User: The target is the PH domain of human Pleckstrin homology domain-containing family A member 1.

Target sequence: AVIKAGYCVKQGAVMKNWKRRYFQLDENTIGYFKSELEKEPLRVIPLKEVHKVQECKQSDIMMRDNLFEIVTTSRTFYVQADSPEEMHSWIKAVSGAIV

Starting antibody Fv, numbered sequentially along each chain: VH: QVQLQESGAELVRPGASVKLSCKASGYTFTIYFMNWVKQRPGQGLEWIGNIFPSKNLINYNQKFKDKATLTVDKSSNTAYIQLSSPTSEDSAVYYCTRYSAKEYYWGQGTTLTVSA VL: DIQLTQSPALMSASPGEKVTMTCSASSSVEYMYWYQQKPRSSPKPWIYLTSNLASGVPARFSGSGSGTSYSLTISSMEAEDAATYYCQQSDIDSWTFGGGTKLELK

Here is the predicted structure of the unmutated complex.
Amino acid sequence: AVIKAGYCVKQGAVMKNWKRRYFQLDENTIGYFKSELEKEPLRVIPLKEVHKVQECKQSDIMMRDNLFEIVTTSRTFYVQADSPEEMHSWIKAVSGAIV
Amino acid sequence: QVQLQESGAELVRPGASVKLSCKASGYTFTIYFMNWVKQRPGQGLEWIGNIFPSKNLINYNQKFKDKATLTVDKSSNTAYIQLSSPTSEDSAVYYCTRYSAKEYYWGQGTTLTVSA
Amino acid sequence: DIQLTQSPALMSASPGEKVTMTCSASSSVEYMYWYQQKPRSSPKPWIYLTSNLASGVPARFSGSGSGTSYSLTISSMEAEDAATYYCQQSDIDSWTFGGGTKLELK
């Protein structure tokens, strides 16, 4: 069952460019798709691999507002929400699911 | 206790397809990636790929894309690796390993020997 | 793919000696993992997230580094530390391992 879903802008892994992605959180995973219409995710991150989710303290270096980070065993994902309220909503939702 | 029990050693002829297994216990099989790693004698470790059972999501190292097929049987908590058209280069120990933020578990390894 | 190059491939150290081995990445990674492997055994997790010791690992071990350069250090060599050490990363959607550093007791 989906806990939270919506579009965010995410830093790409290879070129460090920022791309719009449809994020989806359920009990066990957080993943993202190229768009809401796609059946296959671009990435699925098991919540068991997530160390923490937090507001990005380096947002000025990234030159982006409403930026949060998902710290995982492999890498940190940098994600920009549409507003501060939506950013905190994502942090709360993911943090609650990893407990 | 988490355990990853791999199948026993195999001796096969070149070209005879082989399927190795990794039976998991002590945790919820469907919500972690299961990884496969190859180690040839006297050589280092190579990641083959992984599979996320609940979503049937599979990622392959490009080097192994045409060699290995990863599957799972969720009812028996077992992961499989099938090797097509084995050659002597496929003679190795194959490990399954499960990974998380706090814990890392490895199977004991399965030795595959491809005879000439 | 990110290539990991471990140096040296082979080294030896006497008991009590400080040991340092390196792992160099072909492009920047955020975290490095280290494994210890002894003959006829599966690799054992040794260091995770660059600098954290896995359960049961003696305090004489440490890990450090960032970007493209990482290291594993043993402050004072013990006989039981003789093994092969592998570095590993997964920052770009796949795992890569270094070629290993074999550490022998001198």
């Amino acid at each position: 069952a989906v806990i939270k879903a919506g579009y965010c802008v995410k830093q790409g892994a290879v070129m460090k460019n920022w791309k719009r992605r449809y994020f989806q959180l359920d009990e066990n995973t957080i993943g993202y798709f190229k768009s809401e219409l796609e059946k296959e995710p671009l990435r699925v991150i098991p919540l068991k691999e997530v160390h923490k989710v937090q507001e990005c303290k380096q947002s000025d270096i990234m030159m982006r507002d409403n930026l949060f980070e998902i710290v995982t065993t492999s890498r940190t994902f940098y994600v920009q929400a549409d507003s501060p309220e939506e950013m905190h909503s994502w942090i709360k939702a993911v943090s609650g699911a990893i407990v | 206790q988490v355990q990853l029990q791999e199948s026993g050693a195999e001796l096969v002829r070149p070209g005879a397809s082989v399927k190795l297994s990794c039976k998991a216990s002590g945790y919820t099989f469907t919500i972690y990636f299961m990884n496969w790693v190859k180690q040839r004698p006297g050589q280092g470790l190579e990641w083959i790929g992984n599979i996320f059972p609940s979503k049937n999501l599979i990622n392959y190292n490009q080097k192994f894309k045409d060699k290995a097929t990863l599957t799972v049987d969720k009812s028996s908590n077992t992961a499989y690796i099938q090797l097509s058209s084995p050659t002597s280069e496929d003679s190795a120990v194959y490990y399954c390993t499960r990974y998380s933020a706090k814990e890392y578990y490895w199977g004991q390894g399965t030795t595959l020997t491809v005879s000439a | 793919d990110i290539q990991l190059t471990q140096s040296p491939a082979l080294m030896s150290a006497s008991p009590g000696e400080k040991v340092t081995m390196t792992c160099s990445a072909s492009s920047s990674v955020e975290y490095m993992y280290w494994y210890q492997q002894k003959p006829r055994s599966s690799p054992k997790p040794w260091i995770y997230l660059t600098s954290n010791l896995a359960s049961g690992v003696p305090a004489r071990f440490s890990g450090s580094g960032s970007g493209t350069s990482y290291s594993l250090t043993i402050s004072s060599m013990e006989a039981e530390d003789a093994a092969t050490y592998y570095c590993q990363q997964s920052d770009i959607d796949s795992w890569t391992f270094g070629g290993g550093t074999k550490l022998e007791l001198k």

Advisor: All structures and binding outcomes here are computed predictions, and none has been measured.

User: The first trial is heavy Tyr99→Arg, in CDR-H3. What happens?

Advisor: It is predicted to be helpful and becomes the baseline. Tyrosine only grazes target Glu49 and Thr73, whereas arginine rests against Thr73. Its long, flexible side chain may reach that target loop more easily than a rigid ring.

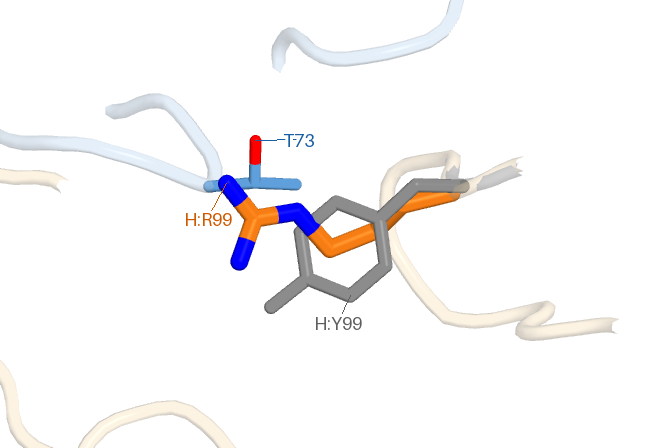
Heavy Tyr99→Arg beside target Thr73, with the old side chain gray, the new one orange and target residues blue. These views use one predicted model apiece and draw its polar contacts as dashes; the text goes by what most predictions agree on, which may be fewer bonds.

User: What about heavy Phe52→Ile, in CDR-H2?

Advisor: This is expected to reduce affinity sharply, so phenylalanine stays. Its ring lies against target Thr29 and Pro46, while the isoleucine variant has no reliable predicted placement on the target. Branching close to the backbone may fit poorly here.

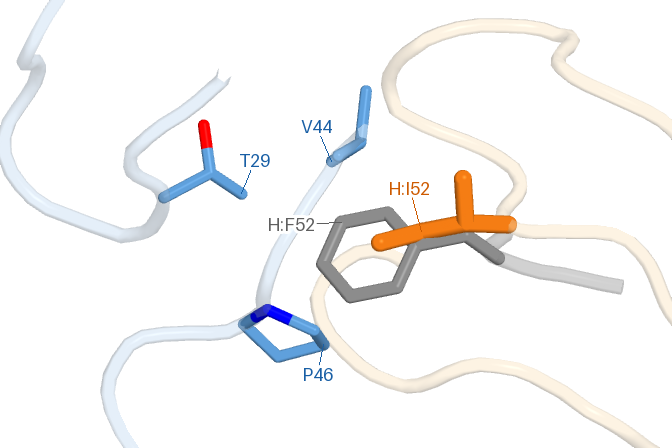
Heavy Phe52→Ile with target Thr29, Val44 and Pro46.

User: And heavy Ala101→Asp, in CDR-H3?

Advisor: The replacement is predicted to be harmful and is dropped. Both residues form a backbone-to-backbone hydrogen bond with target Lys48 and touch His51, but aspartate loses alanine's backbone hydrogen bond to His51. A larger, charged group may be awkward where the backbones come so close.

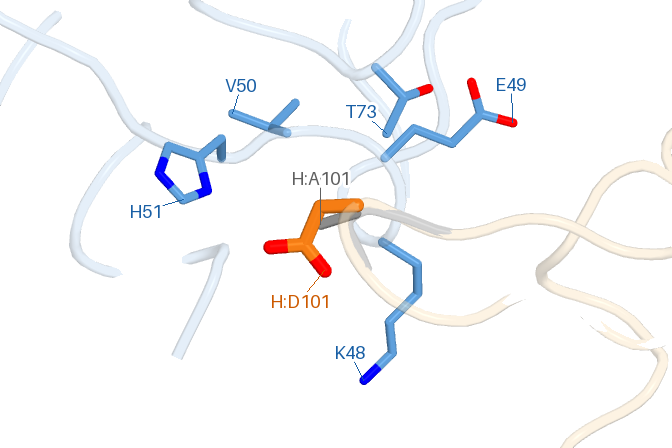
Heavy Ala101→Asp near target Lys48, Glu49 and His51.

User: How does heavy Lys55→Tyr fare in CDR-H2?

Advisor: It is expected to reduce affinity, so lysine remains. Lysine makes a salt bridge with target Asp26 and touches Thr29 and Val44. Tyrosine keeps only Val44, which heavy Phe52 now also reaches. That extra packing apparently cannot make up for the lost charge pair and Thr29 contact.

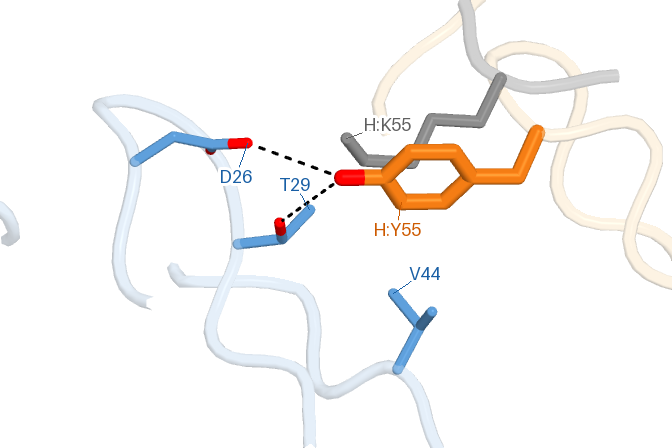
Heavy Lys55→Tyr with target Asp26, Thr29 and Val44.

User: What does light Asp93→Glu do in CDR-L3?

Advisor: It is predicted to be harmless, with no gain to carry forward. Either acid forms a salt bridge with target Arg43, suggesting that this pairing tolerates some difference in length.

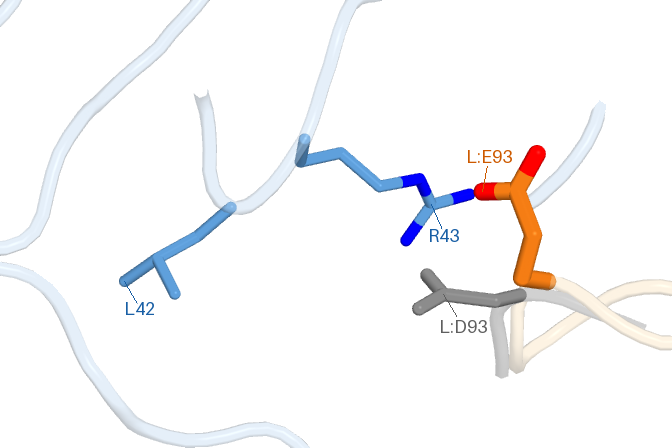
Light Asp93→Glu beside target Leu42 and Arg43.

User: What happens with heavy Phe52→Leu?

Advisor: Predicted affinity is about the same, and the baseline stands. Leucine holds on to target Pro46 but loses Thr29, while heavy Ala101 picks up target Glu49. An aromatic ring thus seems dispensable. Leucine branches farther from the backbone than isoleucine, which may explain their different outcomes.

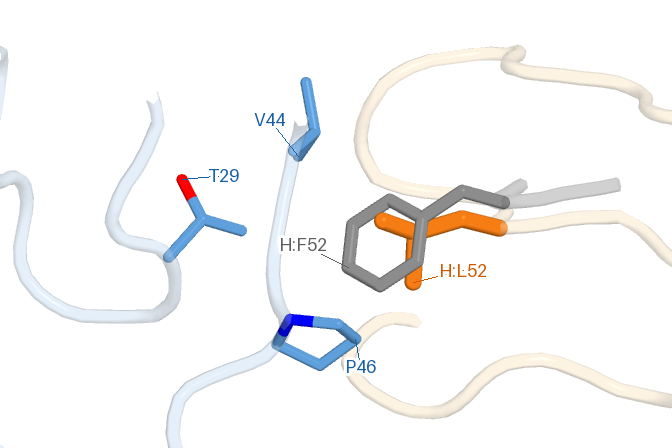
Heavy Phe52→Leu with target Thr29, Val44 and Pro46.

User: And light Tyr31→Arg, in CDR-L1?

Advisor: This is predicted to be harmless, and it is not adopted. Like tyrosine, arginine lies against target Arg75 and hydrogen-bonds to Thr76, and it adds a bond to the Thr72 backbone. Heavy Arg99 gains a hydrogen bond to target Thr73, while heavy Ala101 gains contact with target Glu49 but loses its backbone bond to His51. These shifts appear to balance out.

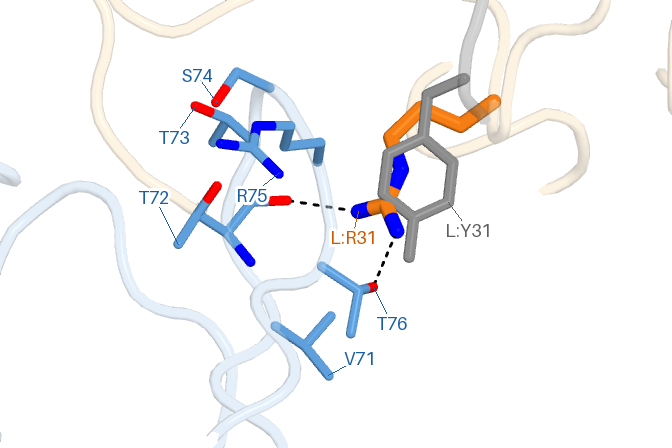
Light Tyr31→Arg near target Thr72, Arg75 and Thr76.

User: What about its neighbor, light Glu30→Ile?

Advisor: The replacement is predicted to be very harmful and is discarded. Glutamate sits against target Thr76, in a strand, and hydrogen-bonds to both its side chain and its backbone. With isoleucine, the complex cannot be modelled with confidence. A hydrocarbon side chain cannot make those bonds, which probably accounts for the loss.

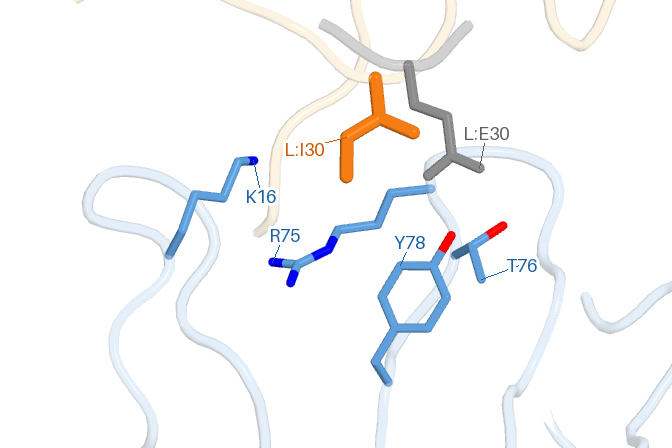
Light Glu30→Ile near target Lys16, Arg75, Thr76 and Tyr78.

User: How does light Tyr31→Phe turn out?

Advisor: It is expected to enhance affinity and joins heavy Arg99 in the baseline. Removing the hydroxyl gives up the hydrogen bond to target Thr76, but the ring keeps Arg75 and adds Ser74. Light Asp91 gains a backbone hydrogen bond to target Arg75, while light Tyr33 stops packing against target Thr73. Heavy Ala101 again trades its backbone bond to target His51 for contact with Glu49. Packing along this loop may matter more than the hydroxyl's bond.

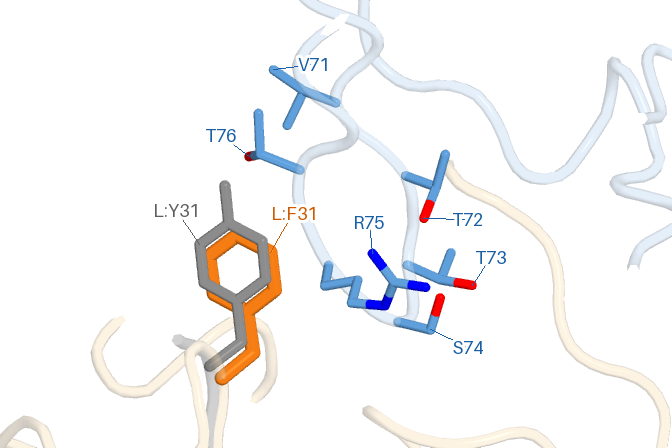
Light Tyr31→Phe with target Ser74, Arg75 and Thr76.

User: What comes of heavy Ala101→Leu?

Advisor: A large reduction in affinity is expected, so alanine stays. Leucine preserves the backbone bond with target Lys48 and the His51 contact, and swaps Glu49 for Thr73. Although light Ile92 now reaches target Phe77, heavy Arg99 loses target Thr73, light Phe31 loses target Arg75, and light Leu49 loses target His51. Together with the aspartate result, this suggests room for only a small side chain.

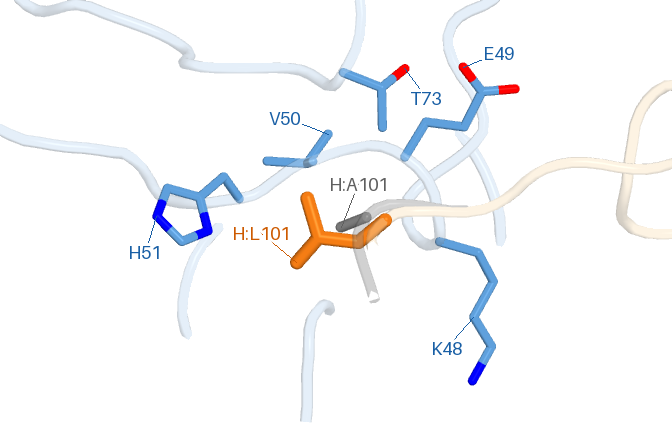
Heavy Ala101→Leu near target Lys48, Glu49, His51 and Thr73.

User: And light Phe31→Asn?

Advisor: This is predicted to be strongly harmful, and phenylalanine is retained. The ring lies against target Ser74 and Arg75, whereas asparagine makes no lasting contact. Light Asp91 also loses its backbone bond to target Arg75. Tyrosine, arginine and phenylalanine all reach Arg75, so asparagine is probably too short.

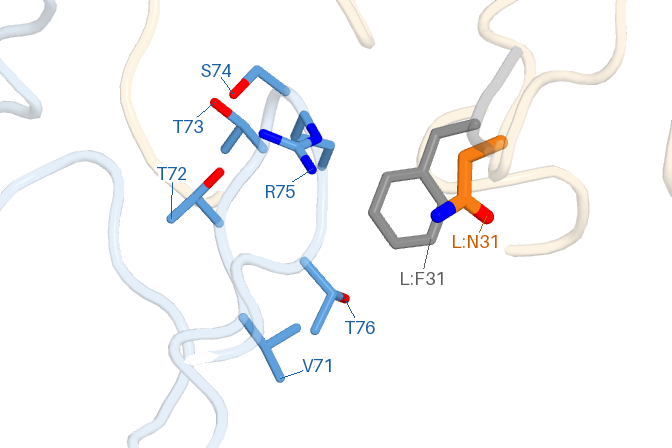
Light Phe31→Asn with target Ser74, Arg75 and Thr76.

User: What does heavy Phe52→His do?

Advisor: It is expected to reduce affinity greatly and is set aside. Phenylalanine covers target Thr29 and Pro46, but histidine yields no trustworthy model of the complex. Since leucine is tolerated and isoleucine is not, the site seems to need both nonpolar character and a suitable shape.

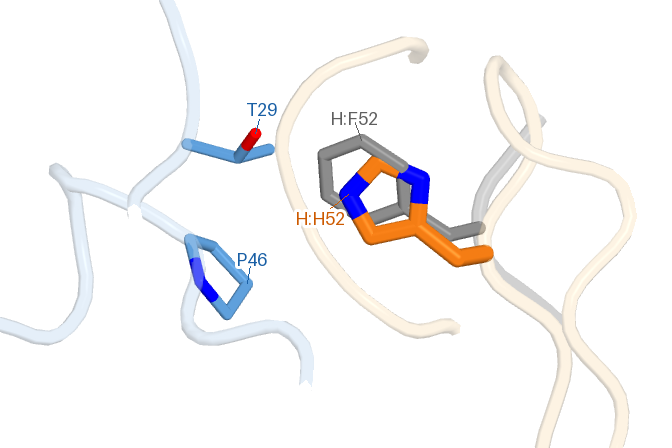
Heavy Phe52→His, laid onto the earlier design's pose, with target Thr29 and Pro46.

User: How about heavy Leu57→Phe, in CDR-H2?

Advisor: This replacement is predicted to be helpful and enters the baseline. Leucine touches only target Val44, while phenylalanine extends across Pro41, Arg43 and Val44. Heavy Phe33 and Phe52 now meet target Val44 too. The broad ring plausibly completes a hydrophobic cluster over this strand.

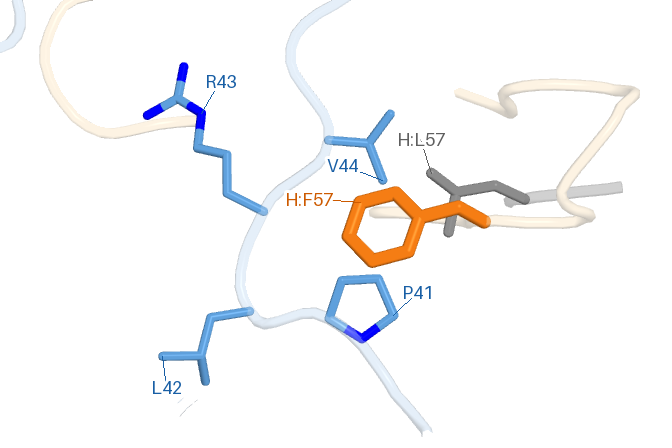
Heavy Leu57→Phe with target Pro41, Arg43 and Val44.

User: What happens with light Ser90→Arg, in CDR-L3?

Advisor: It is predicted to be very harmful, so serine remains. Serine fits against target Ser74, but arginine only brushes Thr73 and Ser74. Heavy Arg99 loses target Thr73, and light Phe31 loses the contact it has with target Val71 in this baseline. The bulky, charged side chain may push the target loop away.

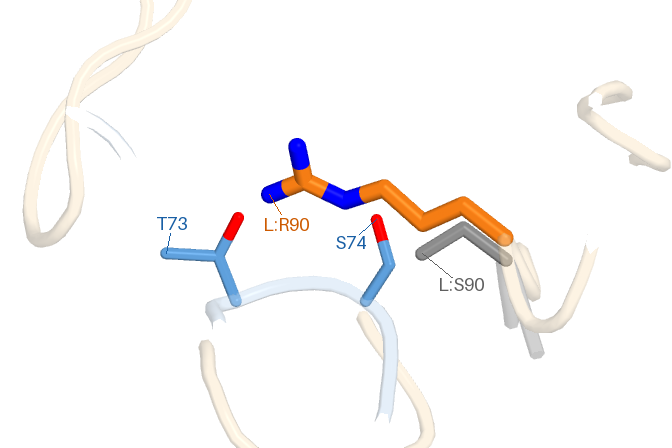
Light Ser90→Arg beside target Thr73 and Ser74.

User: And heavy Phe33→Tyr, in CDR-H1?

Advisor: The replacement is predicted to be harmless and leaves the baseline unchanged. Both rings lie against target Val44 and Pro46, and tyrosine adds a hydrogen bond to the Val44 backbone. The contacts do not explain why that brings no gain.

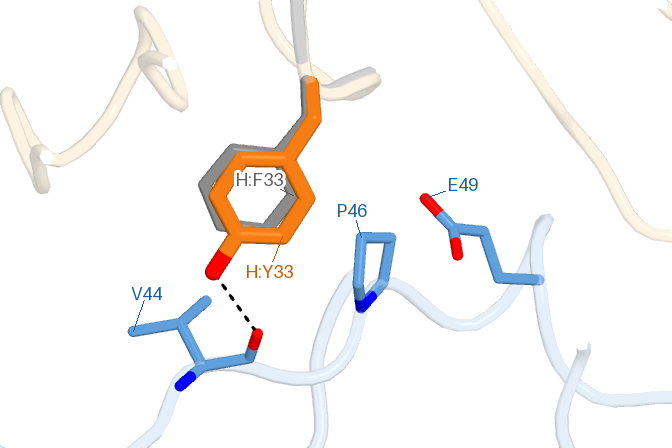
Heavy Phe33→Tyr with target Val44, Pro46 and Glu49.

User: Which design is best overall?

Advisor: It carries heavy Tyr99→Arg + light Tyr31→Phe + heavy Leu57→Phe. Its interface is modelled with confidence, and its predicted affinity is far better than the starting design's.

Final sequence: VH: QVQLQESGAELVRPGASVKLSCKASGYTFTIYFMNWVKQRPGQGLEWIGNIFPSKNFINYNQKFKDKATLTVDKSSNTAYIQLSSPTSEDSAVYYCTRRSAKEYYWGQGTTLTVSA VL: DIQLTQSPALMSASPGEKVTMTCSASSSVEFMYWYQQKPRSSPKPWIYLTSNLASGVPARFSGSGSGTSYSLTISSMEAEDAATYYCQQSDIDSWTFGGGTKLELK

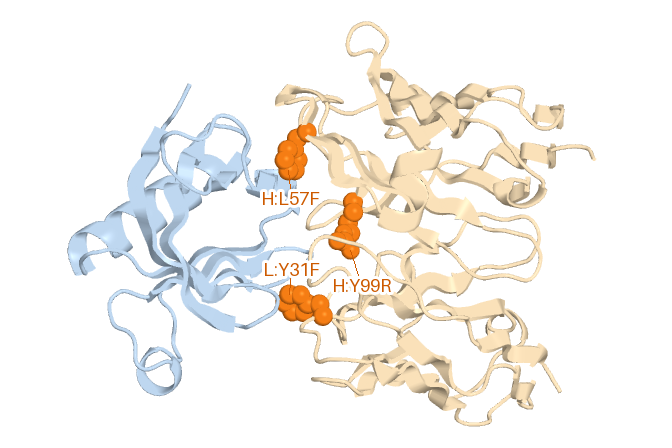
The whole final complex, with the target pale blue, the binder pale orange and the side chains that differ from the start as orange spheres.

User: What does this target want from a binder?

Advisor: The predictions favor hydrophobic cover over target Pro41, Val44 and Pro46: phenylalanine at heavy 57, phenylalanine or tyrosine at heavy 33, and phenylalanine or leucine at heavy 52. Around that patch, they favor heavy Lys55 paired with target Asp26 and accept either acid at light 93 opposite target Arg43.

Along target Thr73 to Thr76, they favor arginine at heavy 99, hydrogen-bonding glutamate at light 30, and a large side chain, preferably phenylalanine, at light 31. Small residues suit the close approaches, with heavy Ala101 at the target Lys48 backbone and light Ser90 against target Ser74.

They disfavor added bulk at heavy 101 or light 90, isoleucine or histidine at heavy 52, a short polar residue at light 31, and loss of the polar contacts made by heavy Lys55 or light Glu30. An extra hydrogen bond does not by itself improve predicted affinity.